# Mutating a nanobody against ribosomal protein uS8

The target was small ribosomal subunit protein uS8 from Verminephrobacter eiseniae.

Target sequence: MSMSDPIADLLTRIRNAQMVAKPTVMVPSSKVKVAIAQVLKDEGYIDGFQVKTEAGKSELEIALKYYAGRPVIERIERVSRPGLRVYKGRDAIPQVMNGLGVAIVTTPKGVMTDRKARATGVGGEVLCYVA

Starting nanobody, numbered sequentially: EVQLVESGGGLVKPGGSLRLSCAASGFTFGDYAMAWFRQAPGKEREFVSAISRVGLIRYADSVKGRFTISRDNAKNSLYLQMNSLRAEDTAVYYCAAANIRSSRGEIDYWGQGTLVTVSS

Predicted complex (target, then binder):
Amino acid sequence: MSMSDPIADLLTRIRNAQMVAKPTVMVPSSKVKVAIAQVLKDEGYIDGFQVKTEAGKSELEIALKYYAGRPVIERIERVSRPGLRVYKGRDAIPQVMNGLGVAIVTTPKGVMTDRKARATGVGGEVLCYVA
Amino acid sequence: EVQLVESGGGLVKPGGSLRLSCAASGFTFGDYAMAWFRQAPGKEREFVSAISRVGLIRYADSVKGRFTISRDNAKNSLYLQMNSLRAEDTAVYYCAAANIRSSRGEIDYWGQGTLVTVSS
Repeated sequence: MSMSDPIADLLTRIRNAQMVAKPTVMVPSSKVKVAIAQVLKDEGYIDGFQVKTEAGKSELEIALKYYAGRPVIERIERVSRPGLRVYKGRDAIPQVMNGLGVAIVTTPKGVMTDRKARATGVGGEVLCYVA
Repeated sequence: EVQLVESGGGLVKPGGSLRLSCAASGFTFGDYAMAWFRQAPGKEREFVSAISRVGLIRYADSVKGRFTISRDNAKNSLYLQMNSLRAEDTAVYYCAAANIRSSRGEIDYWGQGTLVTVSS
């Protein structure tokens, strides 16, 4: 039941880990989760990530980022979910706080920020908001 | 009363530099993410740069490597050092503040703006 939305599970594990100041979070790996982590790293929200494979099972490890003991990710929210998908065309992709935050969008050209999707001229499914 | 007052705008030649300042009052400055936005004539207001309350810095792709944002919480001030200015940087520049954790997805406060003109 909790794995009916693996992306929501990822975001919840990040929030829970930050609440107790854990240095890392581990989740089962997937292409989309790795792509989300790459966007988070590129935007400066996490220190990094790596995929560890053992006994045929792949785990995604995310290094969480803190300044003076406070988590760098202040808000991370699931948008599109099973049962209520959110797709937006190139001209309808929402901004988070007028662009102060980011929306992470999966597009035919990859997973990217709302700003990059608009610049590339593509729309897609809005996965999450981050600020 | 909340106030965000920008200064440092002016006329500069391409390749030149300007330093914008934003003096803030009327709220707890250290609890807010601070940002610069700009609006060119006939265009929508666009994001330039932000610095979160914890120090995370982000830039629009068009200004990366040329602009540097900073804040001084002791002086309730936000800064934007703009180097290698181009004609397309001509705009009114706005200081903005948002409390990310309490925001409803919008900027909480806007300044009045300061005009930057880049022209030969």

All structures and binding effects described here were computed, and none was measured.

## Round 1: Arg58→Tyr

In the binder's CDR2, Arg58 formed a salt bridge with target Glu43, touched Tyr45 and hydrogen-bonded to the Leu100 backbone, but lay near the like-charged Arg115.

With tyrosine, predicted binding was weaker. The new residue hydrogen-bonded to target Tyr45 and lay against Leu100, Val102 and Arg115. Neighboring binder residues lost packing, suggesting that accommodating the ring disturbed the fit.

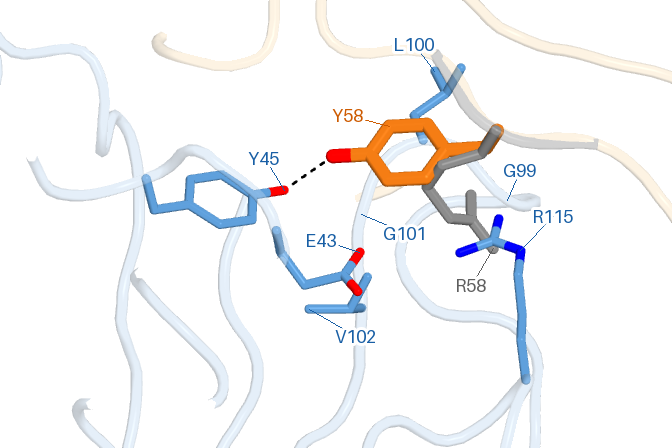
Arg58→Tyr near target Glu43, Tyr45 and Arg115, with the old binder overlaid on the new pose (old side chain gray, new orange, target blue). Throughout, dashed lines are the polar contacts of just the one model drawn; some don't hold up in repeat predictions, and the text doesn't count them.

## Round 2: Ile100→Leu

Ile100 in CDR3 nestled against target Glu74, Arg75, Met97, Leu100 and Ala131.

Leucine was predicted to be tolerated, and the starting design remained the reference. It kept these contacts except the packing with Arg75, as might be expected of a similarly sized hydrophobic residue.

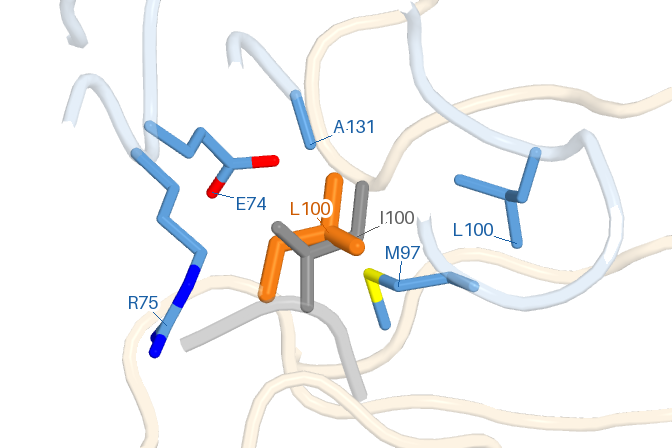
Ile100→Leu among target Glu74, Met97, Leu100 and Ala131.

## Round 3: Arg58→Asn

This mutation removed the binder's charged partner for target Glu43.

Predicted binding was essentially unchanged, and arginine stayed. Asparagine hydrogen-bonded to target Arg115 and the Gly99 backbone. These bonds, with less charge repulsion, may have offset the lost salt bridge.

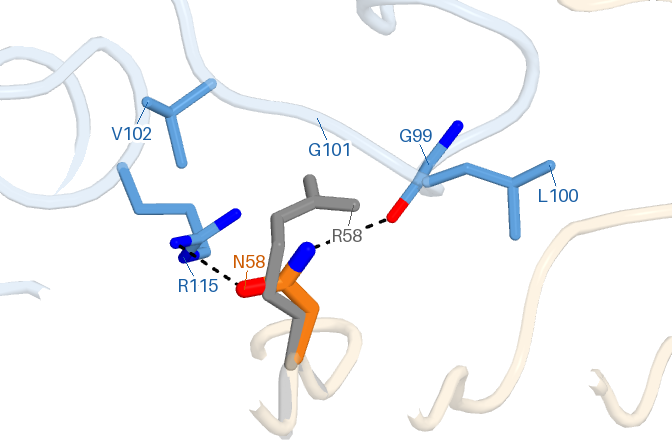
Arg58→Asn near target Gly99 and Arg115, with the old binder overlaid on the new pose.

## Round 4: Arg101→His

Arg101 in CDR3 only grazed target Glu74.

The histidine variant ranked far lower. It could not be placed reliably on the target, and the arginine's sparse contact did not explain so large an effect.

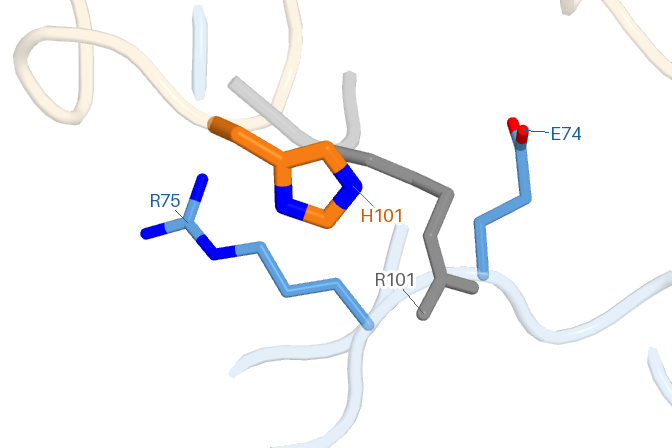
Arg101→His with target Glu74 and Arg75.

## Round 5: Val54→Tyr

Val54 in CDR2 rested against target Tyr67, Arg70 and Val72.

The mutation was predicted to be severely damaging. Tyrosine touched target Glu74 instead of Val72, while binder Arg53 and Arg58 lost their salt bridges. The ring was probably too bulky to let the loop sit as before.

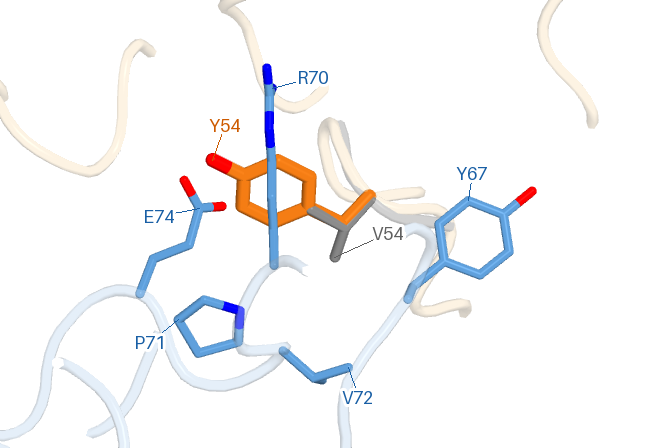
Val54→Tyr beside target Tyr67, Arg70, Val72 and Glu74.

## Round 6: Gly55→Arg

Gly55 in CDR2, lacking a side chain, scarcely reached target Tyr67.

Predicted binding was stronger, and Arg55 entered the reference. It both packed against and hydrogen-bonded to target Tyr67, so its long chain and polar tip apparently exploited an underused surface.

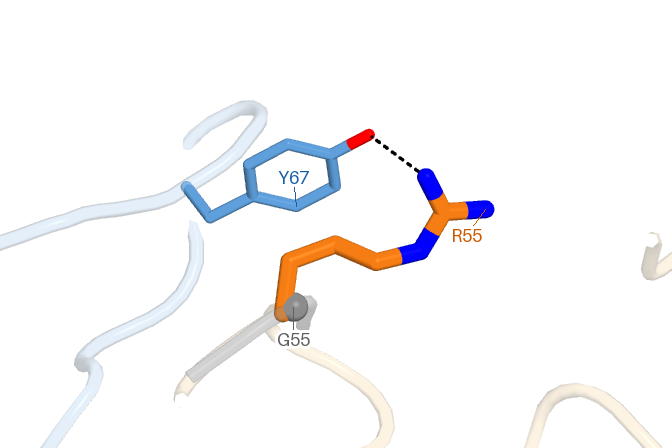
Gly55→Arg beside target Tyr67.

## Round 7: Val54→Ala

In the new reference, binder Val54 contacted target Tyr67, Arg70, Val72 and Glu74.

Alanine was predicted to boost binding and was carried forward. It touched only target Val72, but salt bridges appeared from binder Asp61 to target Arg115 and from binder Arg101 to target Glu74. A smaller residue may have let the whole binder settle more favorably.

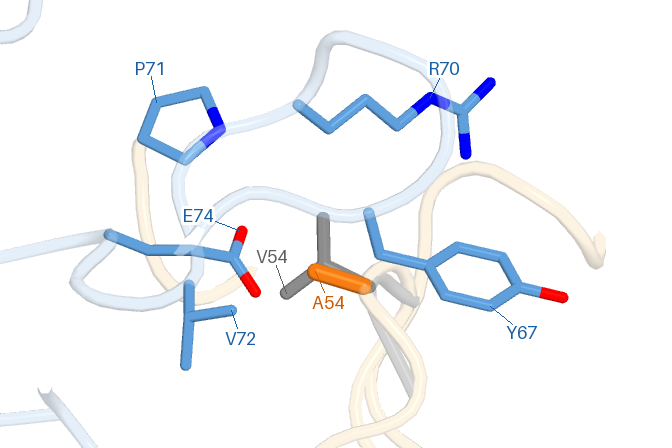
Val54→Ala with target Tyr67, Arg70, Val72 and Glu74.

## Round 8: Arg58→Glu

Binder Arg58 now bonded to the backbone of target Gly99 and Leu100, still pairing with Glu43 close to Arg115.

Reversing the charge reduced predicted binding. Glutamate formed a salt bridge with target Arg115 but approached Glu43 and lost the backbone bonds. It likely exchanged one repulsion for another.

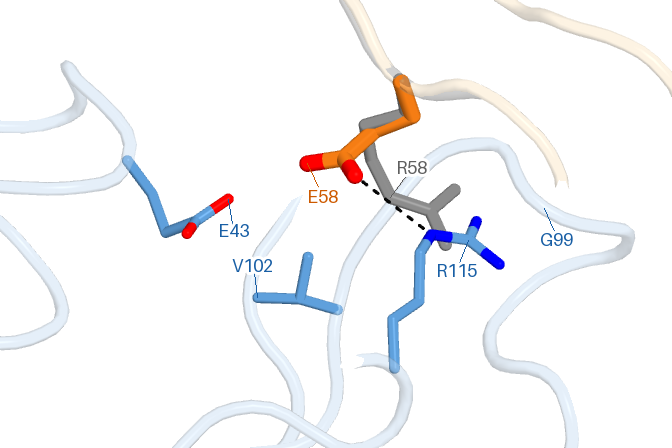
Arg58→Glu near target Glu43 and Arg115, with the old binder overlaid on the new pose.

## Round 9: Gly30→Ser + Ile100→Leu + Ser103→Leu + Arg104→Thr

Gly30 in CDR1 made a backbone hydrogen bond to target Arg70. In CDR3, Ile100 occupied the patch around target Met97, the Ser103 backbone bonded to target Arg75, and Arg104 brushed that same residue.

Predicted binding was probably weaker, so the reference stood. Binder Leu103 spread across target Arg75, Glu77, Val96 and Tyr129 through Ala131, while Thr104 made little contact. Ser30 had no stable partner, binder Leu100 missed target Leu100, and binder Arg101 lost its salt bridge. These losses may have outweighed the new packing, though no single mutation could be blamed.

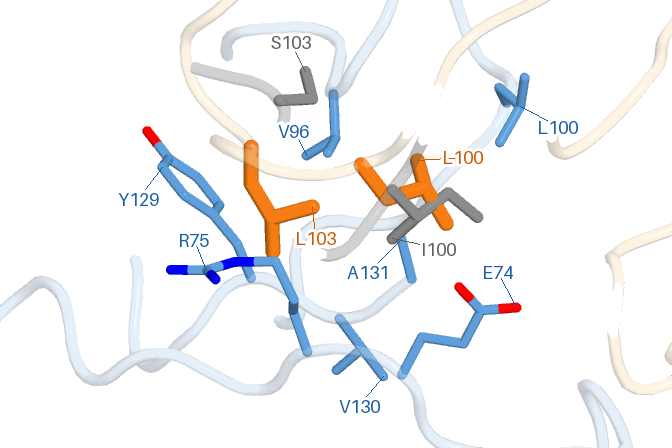
Ile100→Leu + Ser103→Leu near target Arg75, Val96, Tyr129 and Ala131.

## Round 10: Arg58→Ile

A nonpolar residue replaced the binder arginine that held target Glu43 and the Gly99 and Leu100 backbone.

The variant ranked about level with the reference and was not kept. Isoleucine packed against target Leu100, as did binder Phe37 and Ala50. Hydrophobic contact plausibly compensated for the missing polar bonds.

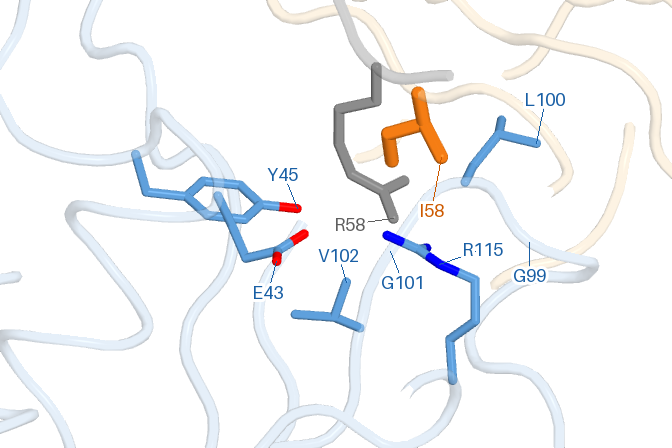
Arg58→Ile near target Glu43, Leu100 and Arg115.

## Round 11: Arg104→Ser

Binder Arg104 had only glancing contact with target Arg75.

Serine left predicted binding about the same and was not adopted. It too hardly touched Arg75, consistent with a peripheral position, although binder Asp61 and Arg101 lost their salt bridges.

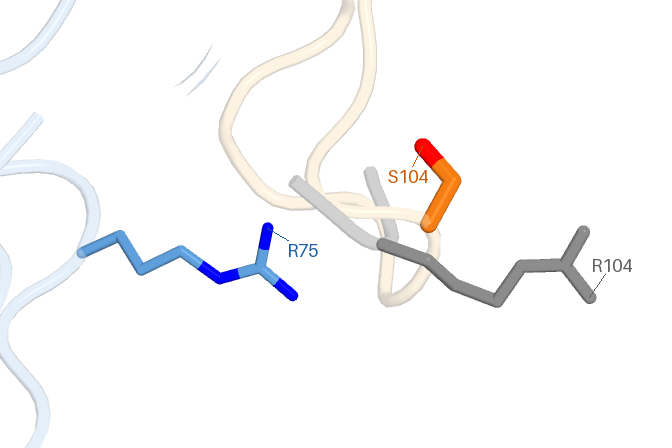
Arg104→Ser beside target Arg75.

## Round 12: Arg58→Val

A short, branched side chain replaced the binder arginine that reached target Glu43, Gly99 and Leu100.

Valine was predicted to diminish binding. It only skimmed target Gly99 and Arg115. It seemingly gave up arginine's bonds without supplying either isoleucine's packing or asparagine's hydrogen bonds.

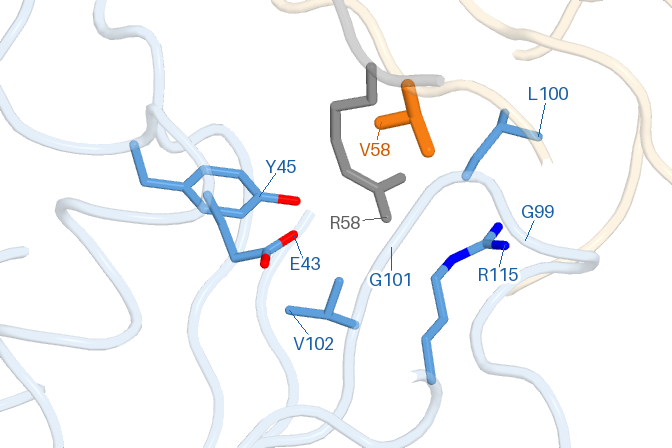
Arg58→Val near target Glu43, Gly99, Leu100 and Arg115.

## Round 13: Arg53→Gln + Ala54→Phe + Arg55→Met + Gly105→Trp

In CDR2, Arg53 lay against target Arg70 and Glu74, Ala54 against target Val72, and Arg55 against target Tyr67. Gly105 in CDR3 barely met target Arg75 and Met97.

The combination ranked lower. Gln53 hydrogen-bonded to target Glu74, and both new aromatic residues packed broadly, with Trp105 also bonding to target Glu77 and Met97. However, Met55 lacked the hydrogen bond to target Tyr67, and binder Leu56 and Ile100 lost some packing. Crowding at position 54 would fit the earlier rounds, but its effect was not isolated.

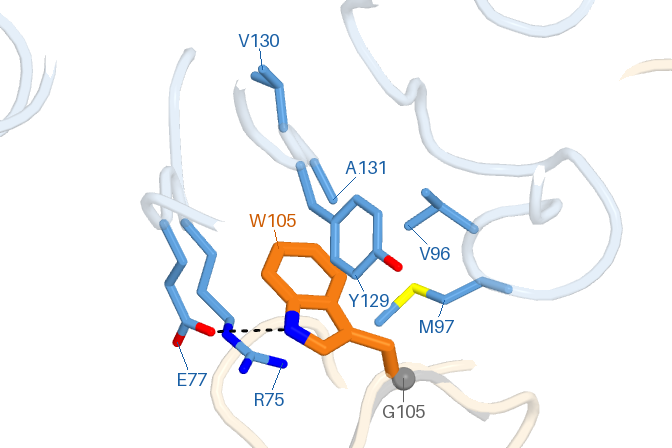
Gly105→Trp among target Arg75, Glu77, Met97 and Tyr129.

## Round 14: Gly30→Ser + Ile100→Leu + Ser103→Leu + Glu106→Gly

The backbones of binder Gly30 and Ser103 bonded to target Arg70 and Arg75, respectively. Binder Ile100 packed around target Met97, which Glu106 in CDR3 only brushed.

Together, the mutations were predicted to be advantageous, and all entered the reference. Ser30 kept the backbone bond and binder Leu100 retained contact with target Leu100, while Leu103 and Gly106 touched little. Binder Ala35 and Phe37 gained packing against target Leu100 as Ala33 lost it, and binder Asp31 paired with target Arg70.

Compared with round 9, this design kept Arg104 and introduced Gly106. A more flexible loop may have improved the seating, but the credit belonged to the set.

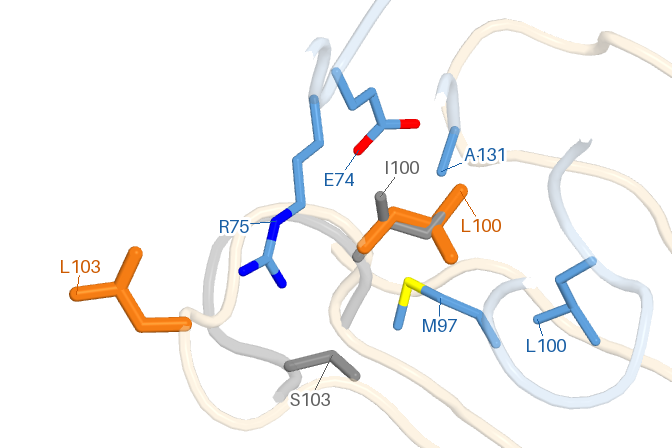
Ile100→Leu + Ser103→Leu near target Glu74, Arg75, Met97 and Leu100.

## Round 15: Arg53→Asn

Binder Arg53 formed a salt bridge with target Glu74 and leaned on target Arg70 despite their like charges.

Predicted binding was greatly reduced, and no reliable bound arrangement emerged. The shorter, neutral asparagine presumably could replace neither the reach nor the charge of arginine.

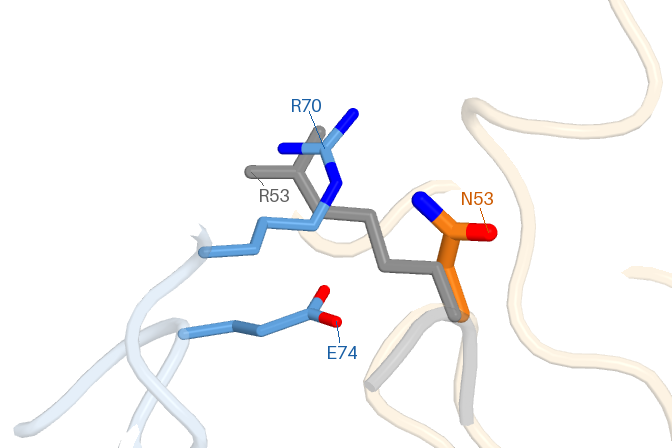
Arg53→Asn with target Arg70 and Glu74.

## The final design

The round 14 design was the best overall, carrying Gly30→Ser + Val54→Ala + Gly55→Arg + Ile100→Leu + Ser103→Leu + Glu106→Gly. It ranked far higher than the start, with a confidently predicted interface.

Final sequence: EVQLVESGGGLVKPGGSLRLSCAASGFTFSDYAMAWFRQAPGKEREFVSAISRARLIRYADSVKGRFTISRDNAKNSLYLQMNSLRAEDTAVYYCAAANLRSLRGGIDYWGQGTLVTVSS

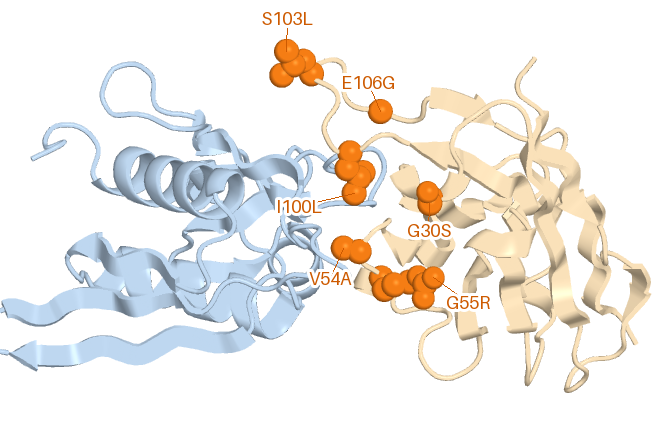
The final complex, with the target pale blue, the binder pale orange and side chains differing from the start as orange spheres.

## What the target wanted from a binder

The predictions favored hydrophobic cover over target Leu100 and its neighbors, supplied by binder Ala35, Phe37, Phe47, Ala50, Ile107 and leucine or isoleucine at position 100. Binder Leu56 covered target Tyr45 and Val72. Complementary charges accompanied this packing: binder Arg53 and Arg101 met target Glu74, Asp31 met target Arg70, and Asp61 met target Arg115.

The clearest predicted gains came from a small residue at binder position 54 and an arginine at 55 reaching target Tyr67. Position 58 accepted arginine, asparagine or isoleucine, whereas tyrosine, glutamate and valine ranked lower. The predictions most strongly disfavored Val54→Tyr, Arg53→Asn and Arg101→His, and they did not reward broad new packing in designs that also lost established contacts.